The target is the bacterial toxin RelE.

Target sequence: MRVISRQQLYQYGQTHSDAKPALDAWFKEAEHACWQSPSDIKEHYRSADFLPGNRVVFNIKGNSYRLVVKIHYNTGVVYIRFVGTHAEYDRIDAETI

Starting minibinder sequence: DNEDDKELIEILNILKSRLKQMKKNAPKKLKAKITKAIDAIDDLISMLRKGEKVSPKQIDDVFDNIDDIIEEYRRIQALKKLLQ

Predicted structure:
Amino acid sequence: MRVISRQQLYQYGQTHSDAKPALDAWFKEAEHACWQSPSDIKEHYRSADFLPGNRVVFNIKGNSYRLVVKIHYNTGVVYIRFVGTHAEYDRIDAETI
Amino acid sequence: DNEDDKELIEILNILKSRLKQMKKNAPKKLKAKITKAIDAIDDLISMLRKGEKVSPKQIDDVFDNIDDIIEEYRRIQALKKLLQ
């Protein structure tokens, strides 16, 4: 997949050193993946939440961090909408962010 | 941020090239949709190069439309294969 934006994850990892290894691992997997449906994601990310509008919520470093993306399956684009702590995630609307 | 804009422009140029290839084998109605999508890509790239603010919704609308075009193209190609 093509991920927008690598820079957003890099900058978050620079200020949250405990998240960095898990974000790097997620990015590397996503970059090399050919996700064509939610089922392809569920195979590797059984705890991921699937929202309306092709949105996916990933758990990063167990339940410590949340990553919200919108996936355009036919173009192969993953658009990062949010990265933050579990507490920060509880204060946003994952369906509209 | 300029770095995010550069990544987005690179992706948009790749999709534009893909759309141009699809256009060669597309029926008339789909060619028109592809042309409009290429024009929308060019407009978005122009805004990004000028440093104009582009909303996440504007970006999503462009990618969603391209997703729909690719789906329609695949269905047409699959039908052609069945009729061979």
């Amino acid at each position: 997949m093509r991920v927008i934006s690598r820079q957003q994850l890099y900058q978050y990892g620079q200020t949250h050193s405990d998240a960095k290894p898990a974000l790097d691992a997620w990015f590397k997997e996503a970059e090399h993946a050919c996700w064509q449906s939610p089922s392809d994601i569920k195979e590797h990310y059984r705890s991921a939440d699937f929202l309306p509008g092709n949105r996916v919520v990933f758990n990063i470093k167990g339940n410590s961090y949340r990553l919200v993306v919108k996936i355009h399956y036919n173009t192969g684009v993953v658009y990062i909408r949010f990265v933050g702590t579990h507490a920060e995630y509880d204060r946003i609307d994952a369906e509209t962010i | 941020d300029n770095e995010d804009d550069k990544e987005l422009i690179e992706i948009l140029n790749i999709l534009k090239s893909r759309l141009k290839q699809m256009k060669k084998n597309a029926p008339k109605k789909l060619k028109a949709k592809i042309t409009k999508a290429i024009d929308a890509i060019d407009d978005l790239i122009s805004m990004l190069r000028k440093g104009e603010k582009v909303s996440p919704k504007q970006i999503d609308d462009v990618f969603d439309n391209i997703d729909d075009i690719i789906e329609e193209y695949r269905r047409i190609q699959a039908l052609k294969k069945l009729l061979q």

Every structure and effect on binding described here comes from computation, not experiment.

Q: Binder L8, in helix 1, only grazes target I4. How does L8A affect the favourability of binding?

A: It is predicted to go down, so the starting design remains the parent, the best design so far. Alanine also grazes I4, and binder D60 gains packing against target H72. These contacts do not explain the loss.

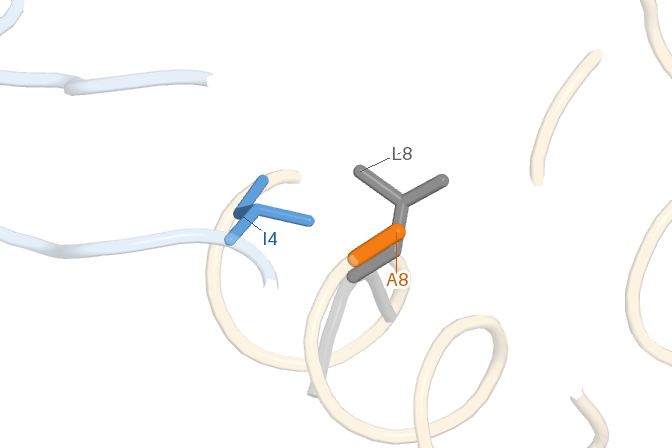
L8A beside target I4, with the old side chain gray, the new one orange and the target blue. In every panel, a dashed line is a polar contact in that particular model; a bond that most other predictions lack is treated as absent in the text.

Q: Binder E3, in helix 1, rests against target Q7. Does E3N improve affinity?

A: No, predicted affinity is about steady, and the parent stays. Asparagine also rests against Q7, suggesting that this contact does not need a negative charge.

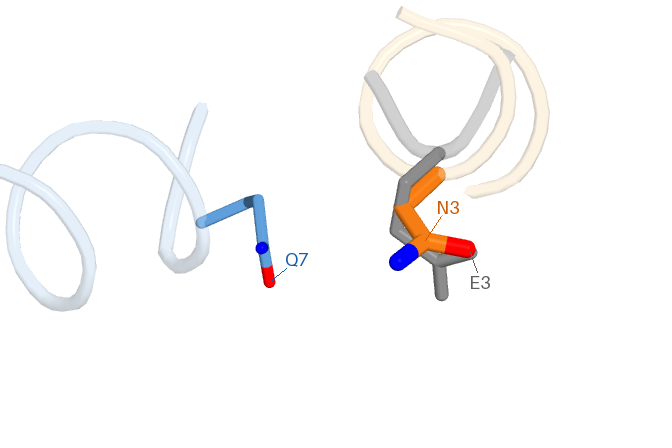
E3N beside target Q7.

Q: Binder E7, in helix 1, hydrogen-bonds to the backbone of target R6. Would E7H hurt how the binder sticks?

A: No, it is predicted to help greatly, and this variant becomes the parent. Histidine packs against R6 and hydrogen-bonds to it. Binder D4 gains hydrogen bonds to the backbone of target R6 and Q7 and packs against Q7, while binder I11 leaves target I4. The ring may suit arginine's flat end and help seat the start of the helix.

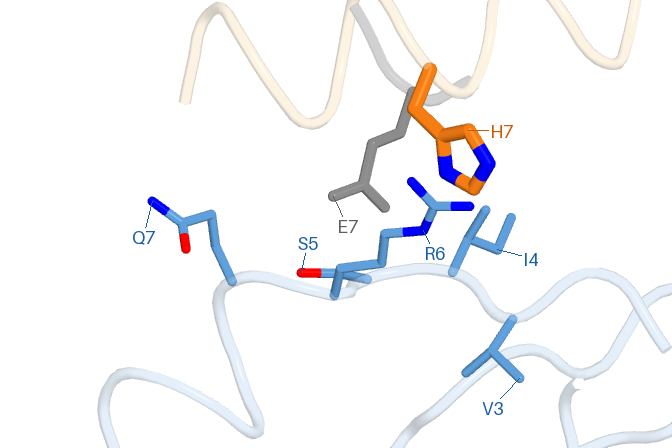
E7H with target V3, I4, S5, R6 and Q7.

Q: Binder D4, in helix 1, lies against target S5 and Q7 and hydrogen-bonds to S5 and the backbone of R6 and Q7. Relative to the parent, would D4M be expected to raise or lower binding?

A: Lower it, most likely. Methionine lies against target I4 and Y79 instead. Binder I11 regains target I4, but binder H7 and I14 lose target R6 and R2, respectively. Nonpolar packing apparently cannot replace the aspartate's polar anchoring.

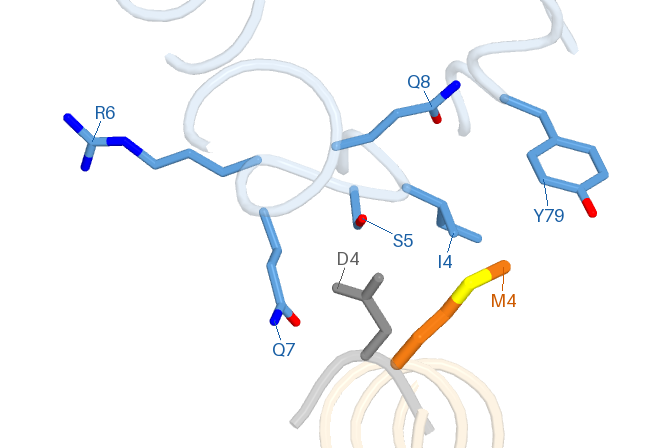
D4M with target I4, S5, R6, Q7, Q8 and Y79.

Q: Binder E10, in helix 1, has no consistent contact with the target. What does E10K do to the favourability of binding?

A: It goes up in the prediction, and the change is carried forward. Lysine finds no lasting partner either, and binder D4 loses its hydrogen bond to target S5, so the contacts do not account for the gain.

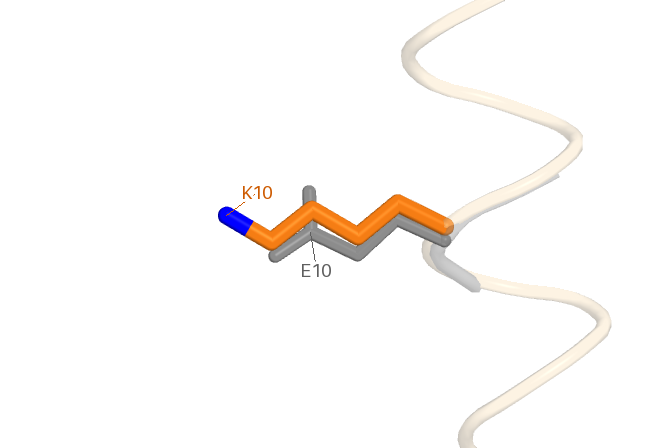
E10K, with no target residue near enough to draw.

Q: Binder I59, in helix 3, packs against Y79 on a target strand. Is affinity improved by I59Y?

A: No, predicted affinity drops sharply. Tyrosine still meets Y79, but hydrogen bonds disappear between binder D4 and the target R6 backbone and between binder D60 and target H72. The larger ring may wedge the surfaces apart.

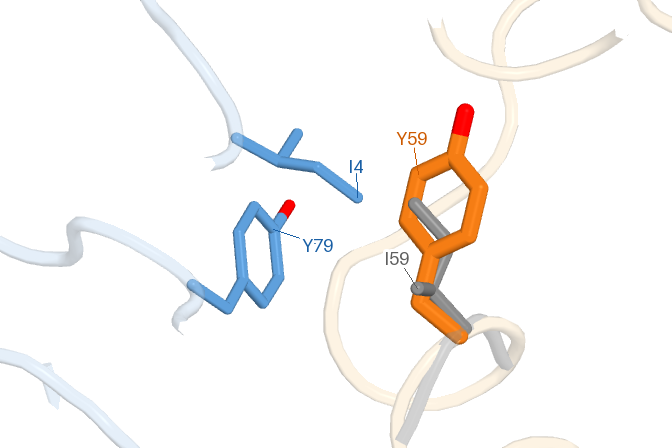
I59Y with target I4 and Y79.

Q: In binder helix 3, P56 touches target Y79 and R74 hydrogen-bonds to target N74. Would P56M together with R74T hurt binding?

A: Yes, the pair is predicted to hurt badly. Methionine reaches target Y79 and R81, while threonine has no stable partner. Some contacts form elsewhere, but binder D4 loses its bonds to the target backbone. Losing the long arginine may matter, though neither change is tested alone.

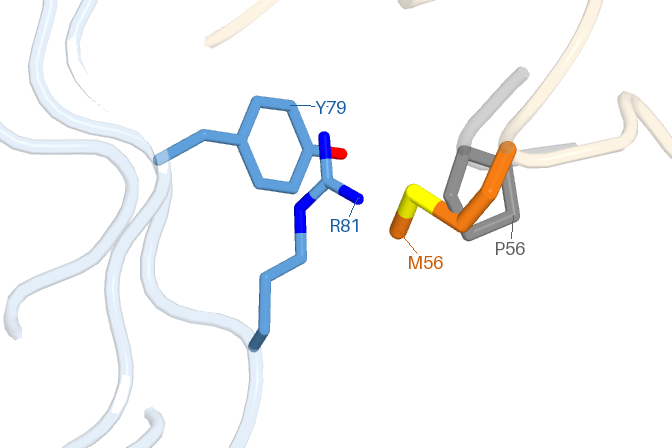
P56M with target Y79 and R81.

Q: Binder H7 lies against target R6. Binder D67, in helix 3, packs against target H72 and N74 and hydrogen-bonds to the target loop at N74 and T75. Would H7A with D67L be expected to raise or lower binding?

A: Lower it greatly, most likely. The variant cannot be placed reliably on the target, so its contacts are unknown. Leucine cannot make the aspartate's side-chain hydrogen bonds, and alanine lacks the histidine ring, so either or both could be responsible.

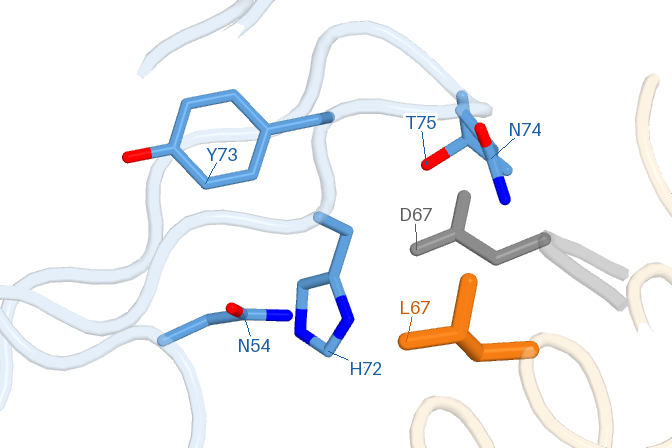
D67L with target N54, H72, Y73, N74 and T75.

Q: The parent retains H7 against target R6. How is the favourability of binding affected by H7L alone?

A: It is computed to fall steeply. Leucine leaves R6 and only brushes target V3. A branched, nonpolar side chain seems a poor substitute for a polar ring beside this arginine.

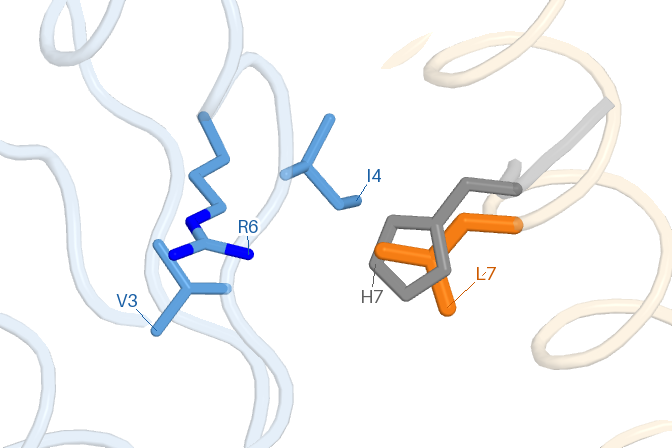
H7L with target V3, I4 and R6.

Q: Binder F63, in helix 3, covers I4, H72 and V77 on the target's strands. Does F63T improve affinity?

A: No, modelled affinity drops. Threonine touches target H72, T75 and V77, and binder I11 picks up target I4. A small, polar residue that is less at home in helices probably suits this largely nonpolar patch less well.

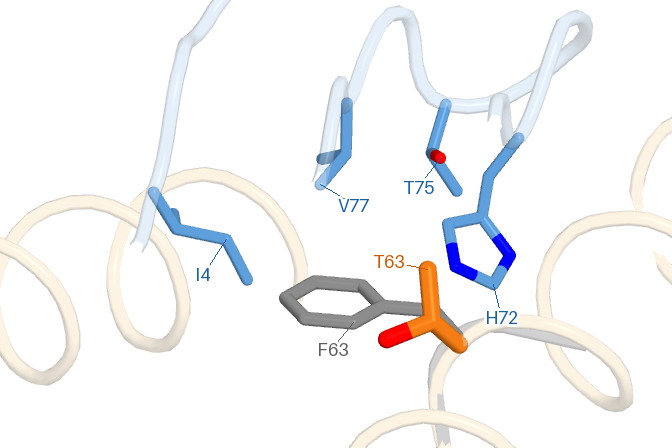
F63T with target I4, H72, T75 and V77.

Q: Binder D4 packs against target S5 and Q7 and hydrogen-bonds to the backbone of R6 and Q7. Would D4N weaken the binder's hold?

A: Yes, it is predicted to, although asparagine keeps all those contacts. The missing charge is a plausible cause, since a carboxylate suits the backbone NH groups at the start of a target helix better than a neutral amide does.

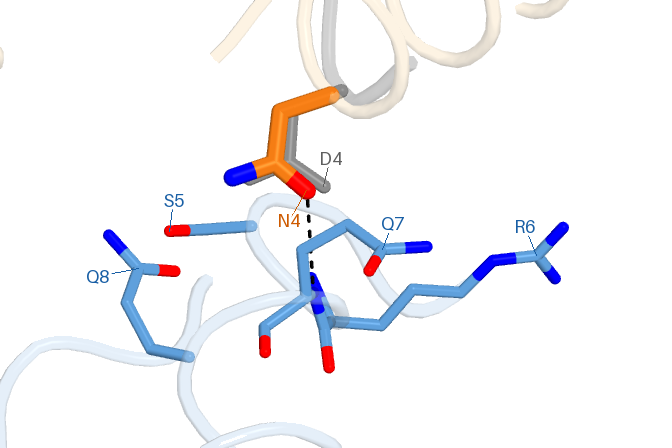
D4N with target S5, R6, Q7 and Q8.

Q: In the current parent, binder L8 sits against target I4. Would L8F be expected to raise or lower binding?

A: Lower it, most likely by a lot. Phenylalanine still meets I4, but binder D4 loses its hydrogen bond to the target R6 backbone, and binder D60 its bond to target H72. As with I59Y, extra bulk may shift the binder.

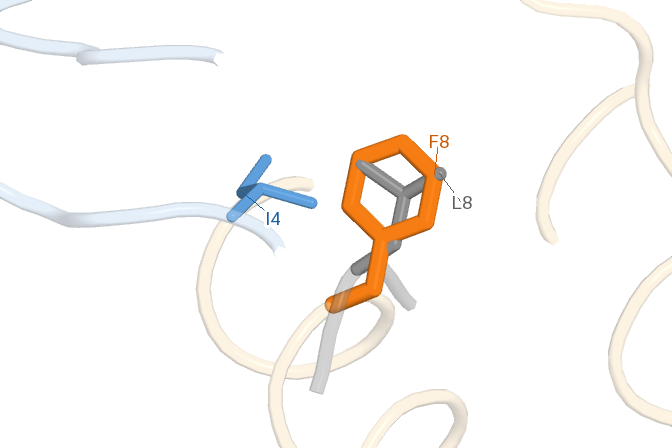
L8F beside target I4.

Q: Binder H7 packs against target R6. How does H7F affect the favourability of binding?

A: It is predicted to go far down. Phenylalanine settles on target I4 instead, and binder D4 loses its bond to the R6 backbone, among other shifts. An aromatic ring alone seems insufficient; histidine's polarity or smaller size probably matters.

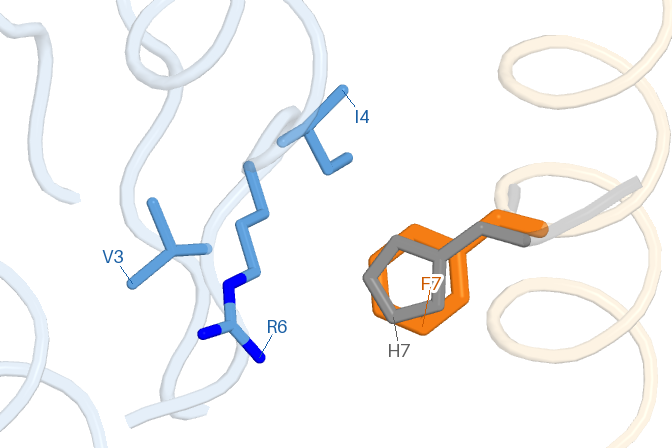
H7F with target V3, I4 and R6.

Q: Binder I70, in helix 3, rests on target loop residues N74 and T75. Does I70Y improve affinity?

A: No, computed affinity drops heavily. Tyrosine keeps those contacts, but binder R18 loses its hydrogen bond to the target N74 backbone and sits near target R2. The ring may push R18 toward a repelling positive charge.

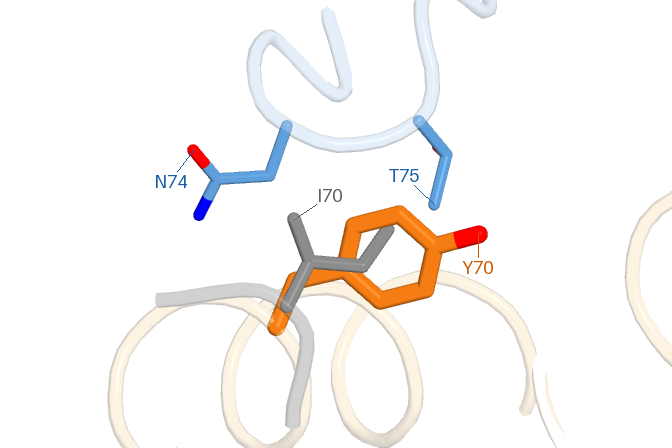
I70Y with target N74 and T75.

Q: In binder helix 3, F63 touches target I4, H72 and V77, and I66 touches target T75. Would F63L with I66L hurt binding?

A: No, the pair is expected to help, and this variant becomes the parent. L63 keeps H72 and V77 but gives up I4, while L66 stays on T75. Leucines may fit more comfortably and favour the helix while staying nonpolar. The contacts show no clear cause, and neither change can be credited alone.

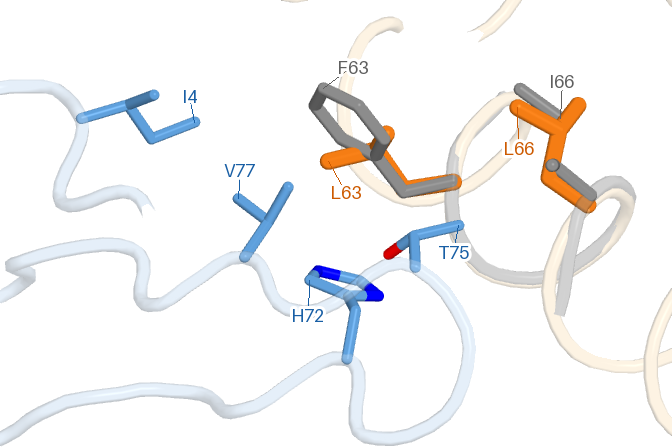
F63L and I66L with target I4, H72, T75 and V77.

Q: In binder helix 1, D4 packs against target S5 and Q7 and bonds to the backbone of R6 and Q7, while I11 touches target R2. Would D4H with I11V be expected to raise or lower binding?

A: Lower it, most likely, so the parent stays. Histidine keeps only the S5 contact, and binder D1 and E3 lose target Q7. Valine touches target R2 and I4. Losing the aspartate anchor would fit the earlier D4 variants, but the role of I11V is not isolated.

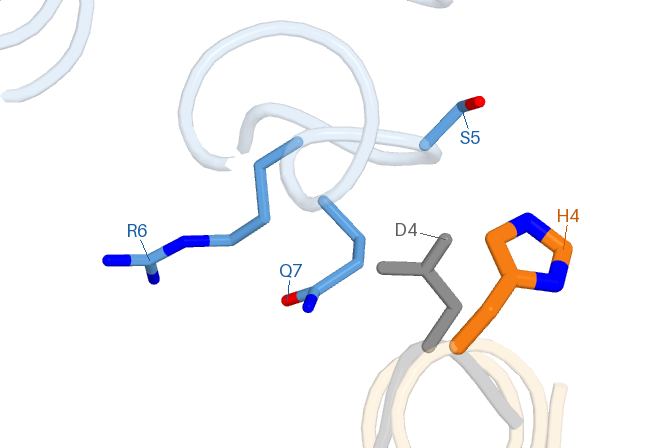
D4H with target S5, R6 and Q7.

The best design overall carries E7H, E10K, F63L and I66L. Its interface is modelled with confidence, and it is predicted to bind far better than the start.

Final sequence: DNEDDKHLIKILNILKSRLKQMKKNAPKKLKAKITKAIDAIDDLISMLRKGEKVSPKQIDDVLDNLDDIIEEYRRIQALKKLLQ

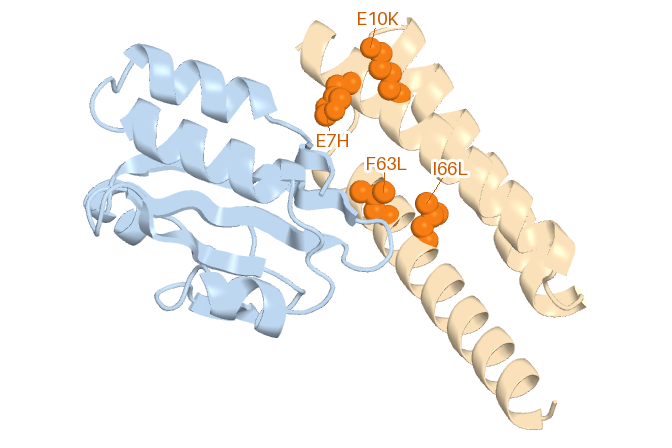
The whole final complex, with the target pale blue, the binder pale orange and the side chains that differ from the start as orange spheres.

The predictions favour a binder with polar anchors flanking moderately sized nonpolar side chains. In helix 1, they favour aspartate at position 4 for the backbone of target R6 and Q7, and histidine at 7 against R6. Lysine at 10 helps for unclear reasons, while position 3 tolerates asparagine.

In helix 3, the best model pairs binder D60 and D64 with target R81 and K70, respectively, and both hydrogen-bond to target H72. Binder D67 and R74, with R18 from helix 1, hydrogen-bond to the target loop around N74. None of these is changed alone, so their individual importance is inferred.

For packing, the predictions favour binder L8 against target I4, I59 against target Y79, and L63, L66 and I70 along the target stretch from H72 to V77. They argue against large aromatic rings at binder positions 8, 59 and 70, alanine at 8, threonine at 63, nonpolar replacements for H7, and giving up the negative charge at 4.